Mutations in a nanobody modelled against a phage head-tail adaptor

The target was a phage head-tail adaptor from Archaeoglobales, possibly a single domain of it.

Target sequence: MSFEHILEKRGYPVQIIKIQEVNNNGIIQRTESDPIQTKAIVQSLSKEELTYWRDLGYAKVQLKAYFRPDESIDVGDMVEIDGKRYHIKTFENHTAVGINGYKVAILGEEHDG

Starting nanobody (VHH), numbered sequentially along the chain: QVQLQESGGGLVQPGGSLRLSCAASGSLFSRNVMGWYRQDPGKGRELVALIKPDGRTRYAGSVKGRFTISRDNAKNTVYLEMSSLKPEDTAVYYCNAVNPGSLFGFRRFWGQGTQVTVSS

Co-folded model of the target and the binder:
Amino acid sequence: MSFEHILEKRGYPVQIIKIQEVNNNGIIQRTESDPIQTKAIVQSLSKEELTYWRDLGYAKVQLKAYFRPDESIDVGDMVEIDGKRYHIKTFENHTAVGINGYKVAILGEEHDG
Amino acid sequence: QVQLQESGGGLVQPGGSLRLSCAASGSLFSRNVMGWYRQDPGKGRELVALIKPDGRTRYAGSVKGRFTISRDNAKNTVYLEMSSLKPEDTAVYYCNAVNPGSLFGFRRFWGQGTQVTVSS
Repeated sequence: MSFEHILEKRGYPVQIIKIQEVNNNGIIQRTESDPIQTKAIVQSLSKEELTYWRDLGYAKVQLKAYFRPDESIDVGDMVEIDGKRYHIKTFENHTAVGINGYKVAILGEEHDG
Repeated sequence: QVQLQESGGGLVQPGGSLRLSCAASGSLFSRNVMGWYRQDPGKGRELVALIKPDGRTRYAGSVKGRFTISRDNAKNTVYLEMSSLKPEDTAVYYCNAVNPGSLFGFRRFWGQGTQVTVSS
């Protein structure tokens, strides 16, 4: 079973907003891309997962989102889900037996950072 | 499927060193975040160190600079090199494996623990 097949059946519409930061002689300039329409599998983090991420220093995370392996995402980019924006706090490239790969992003609310 | 077996614990003097090893069985070792937790009697387990499949590490503040975690994916083994040991490092140390990005559910596996005692 491929990740694309799972995404086709269980994917949820989301938008990615790419964030670009340029250090221009000590001045940080930040720009947002136009929203990029895509799909992700979005799940709430369980209590055990929250404890795990808290142990790693991510105390204000709420969701995880699974993306295609070729989705362009970076830490600090935003994901908008049902009109609410979340920051990508961290992500990993992932593979599993019988699946050709995916990205897993850990999301927190914009106010945390 | 993943079975974890710790070794290397023991009694050591303050300032001493120990090396803990954790051998993992199973075919998926290379995909797991491996780690060490420790536990005092009557308390919860606390994170000591983690190492990702790509080799990136994370340490608790209380052990940073004194402990080193490493992994040998070919041997399915994770190590904890402990130096400058203090009495407060006395605990049962548990090896841990977790695949936090699994689409098929969050799973966490624990070893049986190995006692480290730093004599006062």

All structures and effects on binding were computed predictions, not measurements.

1. R108G was evaluated, and the predicted verdict was a large loss. In the incumbent, here the starting design, this CDR3 arginine lay against Y52 on a target helix. Glycine removed the side chain and may also have loosened the loop, but the variant could not be placed reliably on the target, so the cause remained uncertain.

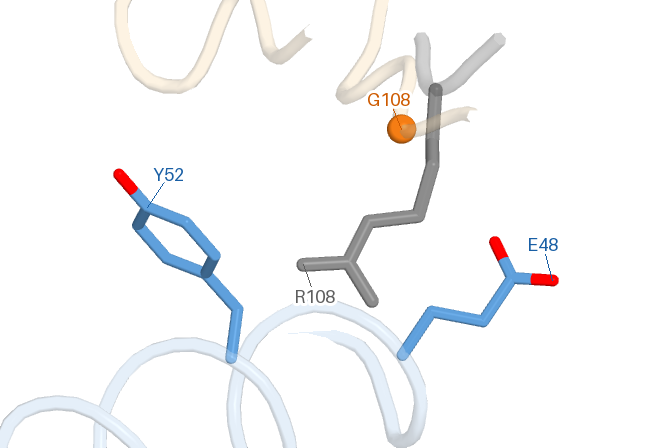
R108G near target E48 and Y52, with the old side chain in gray, the new in orange and target residues in blue. Throughout, dashed lines are the polar contacts of just the one model drawn; the text counts only contacts that most of the models share.

2. Once the binder acquired F106L, the complex was predicted to be far less stable. The CDR3 phenylalanine had rested on E48, E49 and Y52 of the target helix. No dependable binding mode emerged with leucine, suggesting that this surface needs a broad, flat ring and that hydrophobicity alone is insufficient.

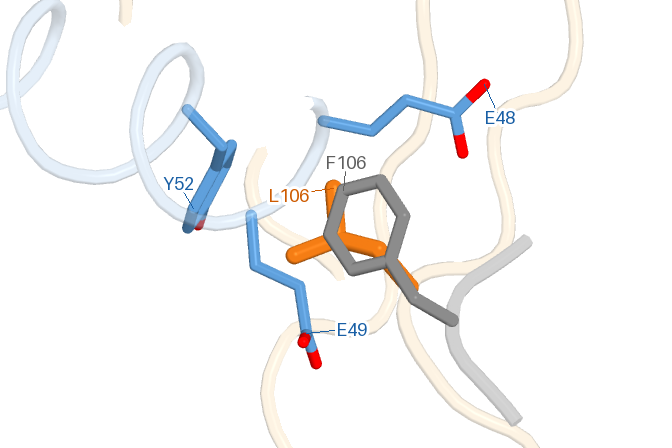
F106L with target E48, E49 and Y52.

3. With N99K in place, predicted engagement of the target was far worse than for the incumbent. The CDR3 asparagine had formed a hydrogen bond with H94 on a target strand. The variant's orientation was unresolved; a long, charged lysine may have fitted poorly where a compact, neutral amide had been.

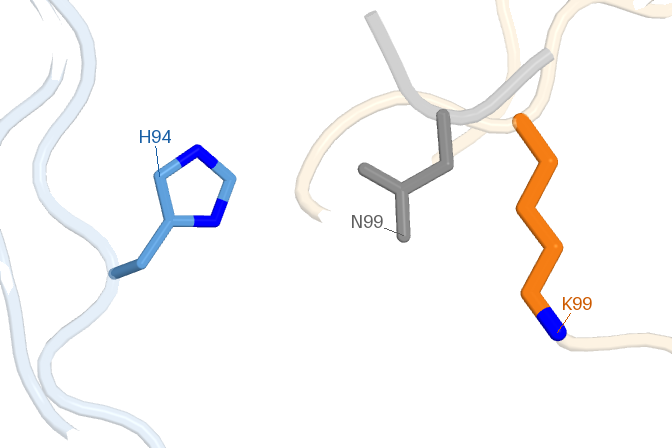
N99K with target H94.

4. In the V98Y variant, the modelled interaction suffered greatly. This CDR3 valine had been in contact with target Y52. No trustworthy complex was obtained, and a plausible explanation was that the much larger tyrosine crowded the space beside the target's ring.

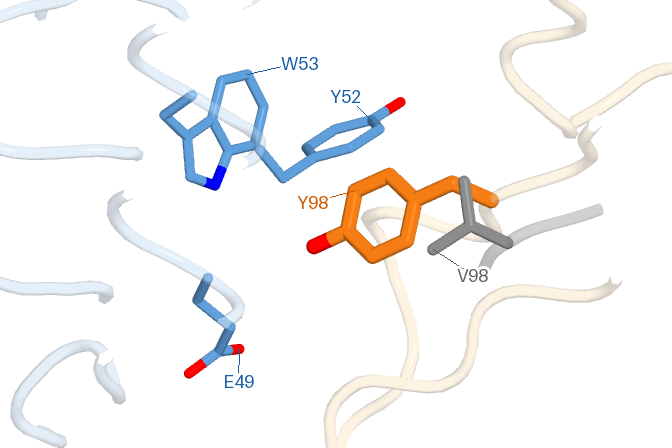
V98Y with target E49, Y52 and W53.

5. For P100I, the computed verdict was a loss. The CDR3 proline had touched target Y52, and isoleucine reached both Y52 and W53, while the hydrogen bond from binder N99 to target H94 disappeared. Added hydrophobic contact was therefore not enough. Branching close to the backbone may have favored a less suitable loop shape.

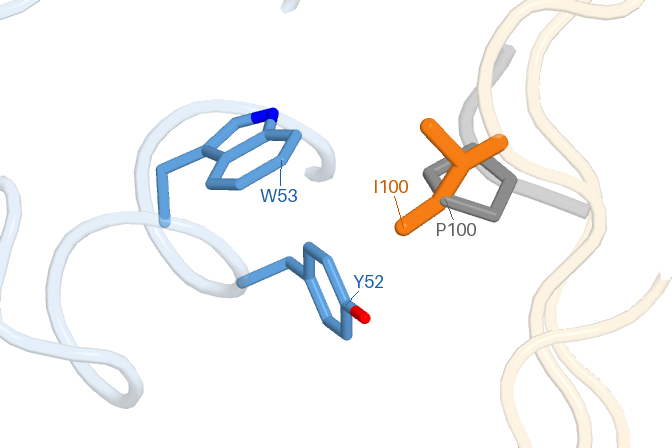
P100I with target Y52 and W53.

6. A binder carrying V33I was expected to form a far less stable complex. The CDR1 valine had only grazed target Y52, yet one extra methyl group left the binding mode undetermined. So marginal a contact did not explain the size of the effect, although tight packing within the binder might.

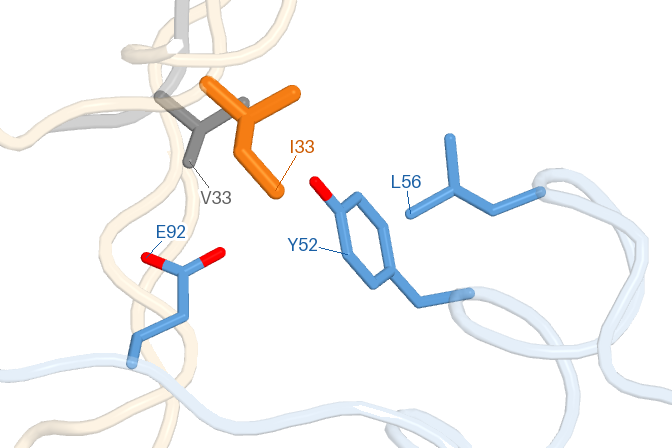
V33I with target Y52, L56 and E92.

7. With G101V, the target was predicted to be engaged about as well as by the incumbent. Valine kept the CDR3 glycine's backbone hydrogen bond to target Y102 and added contacts with E92, H94 and V104 on the target strands. Binder R108 also reached target E48, but binder R31 left target A96 and binder N99 lost its bond to H94. These changes may have cancelled out, and glycine was retained.

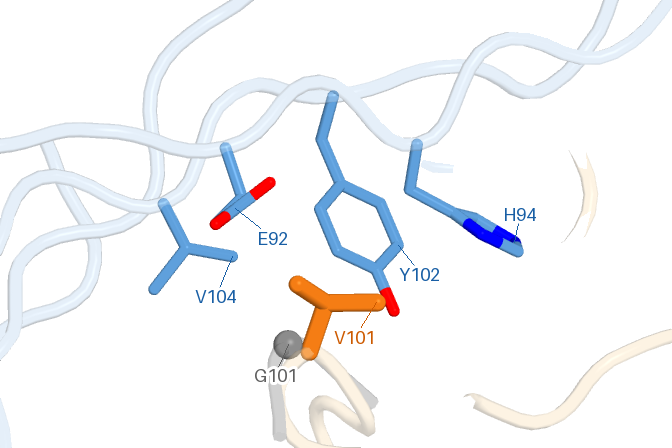
G101V with target E92, H94, Y102 and V104.

8. The predicted interaction between the target and the L103A variant suffered severely. The CDR3 leucine had nestled among target F3, I6, I41, Y66 and Y102, with a backbone hydrogen bond to Y102. Alanine gave no well-defined complex, presumably because a methyl group was too small to anchor the loop in this hydrophobic patch.

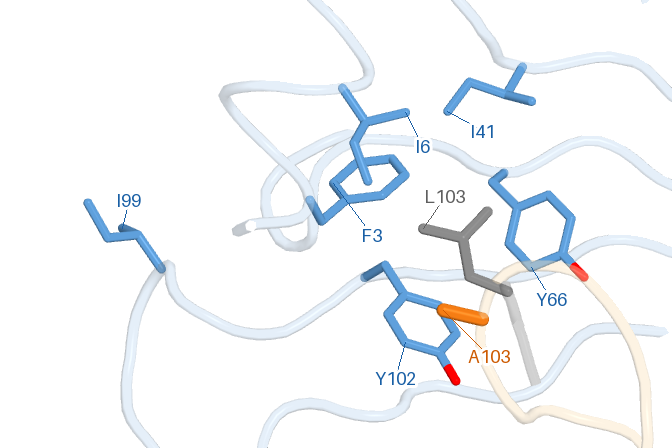
L103A with target F3, I6, I41, Y66, I99 and Y102.

9. R108N was assessed, and the predicted verdict was neutral. The arginine's contact with target Y52 gave way to a hydrogen bond between asparagine and target E48. Neither positive charge nor the Y52 contact thus seemed essential, provided that a polar side chain remained near the acidic part of the helix. The incumbent kept its arginine.

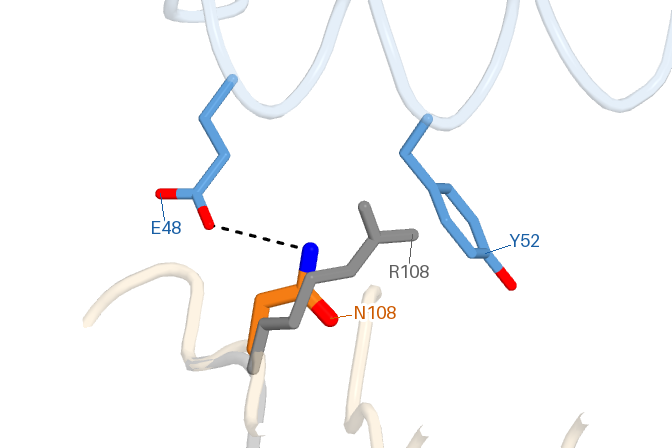
R108N with target E48 and Y52.

10. After R31Y, the modelled complex was about as stable as before. The CDR1 arginine had leaned on A96 in a target loop, whereas tyrosine only brushed the neighboring V97; elsewhere, binder R108 gained contact with target E48. The position appeared peripheral and tolerant, and the mutation was not carried forward.

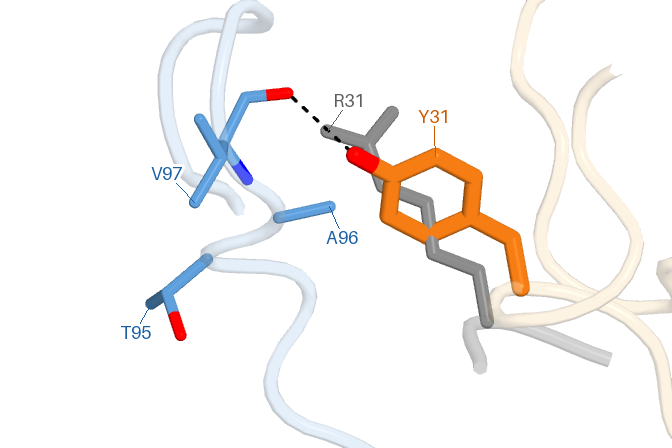
R31Y with target T95, A96 and V97.

11. With R108F in place, computed engagement was worse than for the incumbent. Phenylalanine might in principle stack on target Y52, which the arginine had touched, but the model did not settle on a credible arrangement. A side chain unable to form hydrogen bonds may be a poor neighbor for the nearby target glutamates.

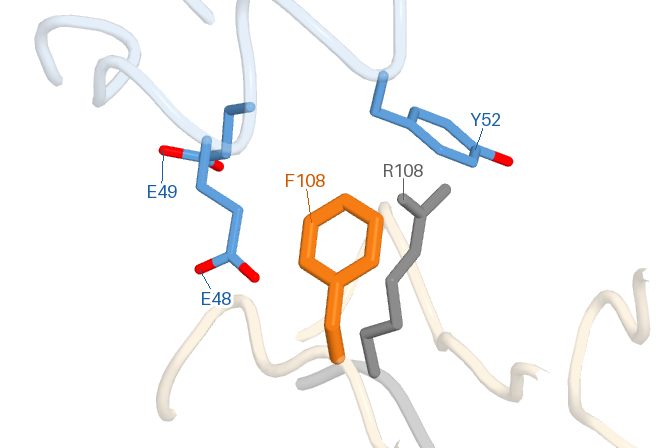
R108F with target E48, E49 and Y52.

12. For the R108Y variant, the predicted interaction suffered. Tyrosine preserved the arginine's contact with target Y52, added one with E48 and formed a hydrogen bond to the Y52 backbone. These richer contacts did not account for the decline. Taken with the earlier variants, the result suggested that this position prefers a polar, non-aromatic side chain.

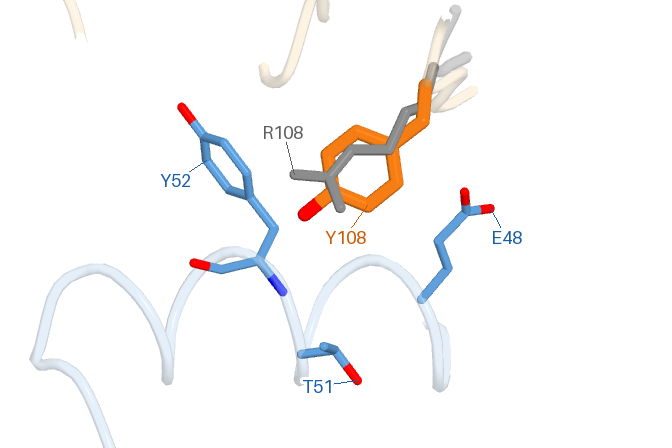
R108Y with target E48, T51 and Y52.

13. The computed verdict on G101R was a large loss. Glycine had held the binder's backbone close enough to the target strand to hydrogen-bond with Y102, and with arginine no reliable placement was found. Since valine had been tolerated, the site probably had room for a small side chain but not a long, charged one, despite the acidic target E92 nearby.

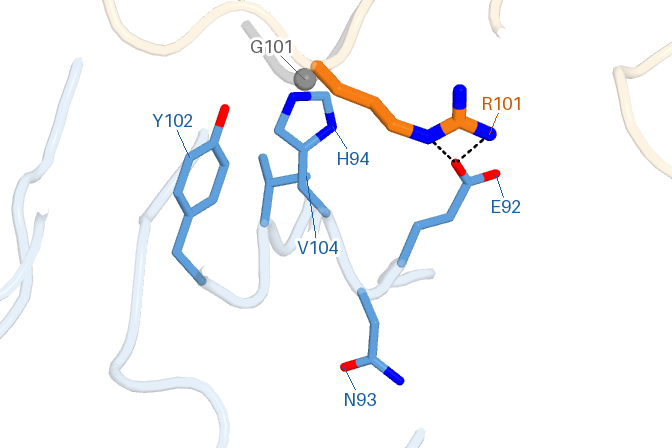
G101R with target E92, N93, H94, Y102 and V104.

14. When the binder acquired L103I, the complex was predicted to be more stable. Isoleucine kept the contacts with target F3, Y66 and Y102 and the backbone hydrogen bond to Y102, but no longer reached I6 or I41. Binder R31 also lost contact with target A96. The contacts alone did not explain the gain; isoleucine, which favors an extended backbone, may have steadied the loop while retaining the bulk that alanine lacked. This variant became the incumbent.

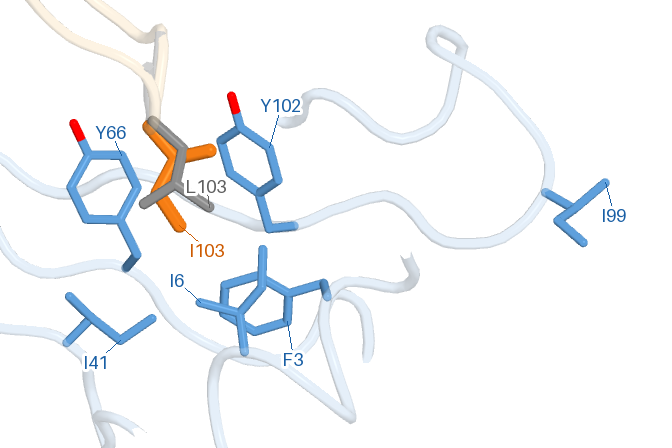
L103I with target F3, I6, I41, Y66, I99 and Y102.

15. With R108F added to the L103I background, predicted engagement was worse than for the incumbent. This time the complex was defined: the ring lay against target E48 and Y52, while binder R31 lost a contact with target V97. The result again suggested that an aromatic residue was unsuited to this position, even when it reached the helix.

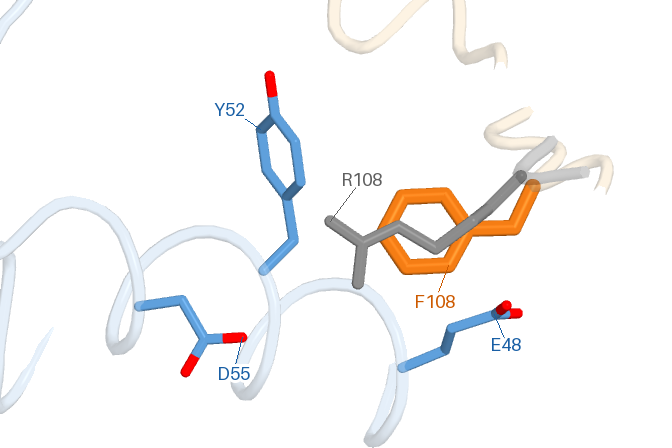
R108F with target E48, Y52 and D55.

16. In the P100E variant, the modelled interaction benefited. Where proline had simply touched target Y52, glutamate lay against Y52 and W53, hydrogen-bonded to Y52 and made a backbone hydrogen bond to target H94. Binder R31 gained a hydrogen bond to target T95 and contact with A96. The new bonds, which isoleucine had not provided at position 100, apparently outweighed the like charge of target E92 close by. The variant, carrying both L103I and P100E, became the incumbent.

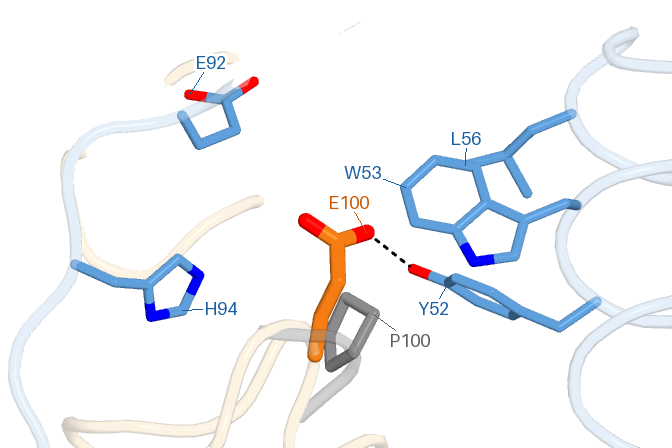
P100E with target Y52, W53, L56, E92 and H94.

17. E100W was evaluated, and the predicted verdict was a gain. Tryptophan kept the contacts with target Y52 and W53 and extended to E92, V104 and I106. The glutamate's hydrogen bonds were replaced by a backbone bond to target K64. In the binder's framework, Y37 gained a hydrogen bond to target D55 and L47 came into contact with the same residue. Binder K52 lost its salt bridge to E92, and binder R31 its contacts with target A96 and V97. The indole probably succeeded by filling the space between helix and strands while removing the repulsion from E92. The mutation was retained.

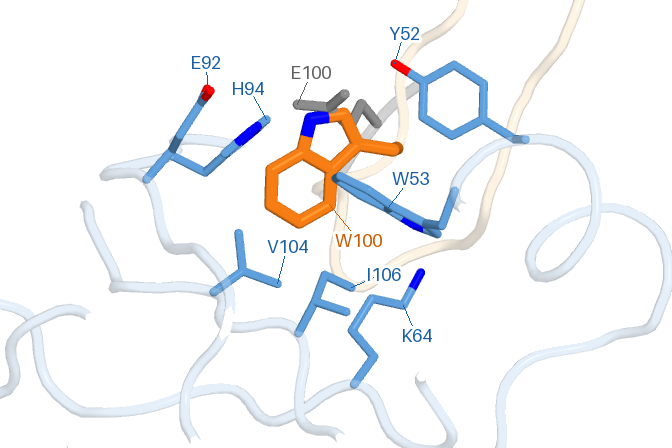
E100W with target Y52, W53, K64, E92, H94, V104 and I106.

The best design overall combined L103I and P100W. It was predicted to bind far better than the starting nanobody, and its interface was modelled with confidence.

Final sequence: QVQLQESGGGLVQPGGSLRLSCAASGSLFSRNVMGWYRQDPGKGRELVALIKPDGRTRYAGSVKGRFTISRDNAKNTVYLEMSSLKPEDTAVYYCNAVNWGSIFGFRRFWGQGTQVTVSS

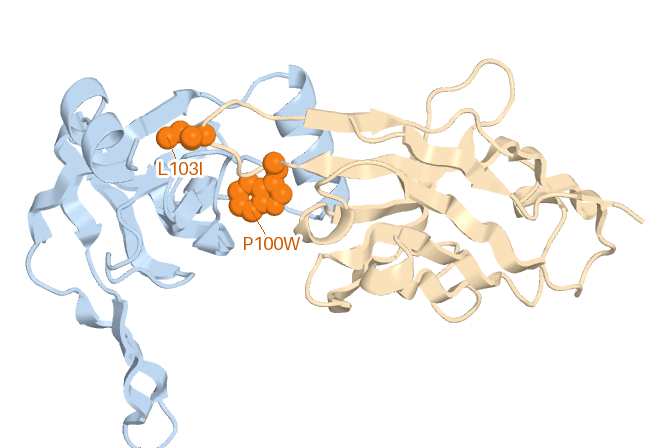
The final complex, with the target in pale blue, the binder in pale orange and the side chains that differ from the start as orange spheres.

The predictions favored a binder whose CDR3 spans the target's Y52 helix and the adjacent strands. Tryptophan was the best residue tried at binder position 100, bridging target Y52 and W53 to V104 and I106. Position 103 needed a substantial aliphatic side chain against target Y66 and Y102, preferably isoleucine. Position 106 favored phenylalanine over target E48, E49 and Y52, and positions 33 and 98 favored the compact valine. Binder residues 100 to 103 made backbone hydrogen bonds to target K64, Y66 and Y102, with glycine or valine accepted at 101. Further contacts, whose binder residues were never varied, came from F104 at target A96 and I99, Y37 and L47 at target D55, and L50 and R58 at target L56.

The predictions disfavored enlarging binder positions 33 or 98, shrinking 103 or 106, and placing isoleucine at 100, lysine at 99 or arginine at 101. Position 108 was best left as arginine or asparagine, avoiding glycine and aromatic rings. Additional contacts did not by themselves improve predicted binding, which appeared to depend more on matching each side chain's size and shape to its site.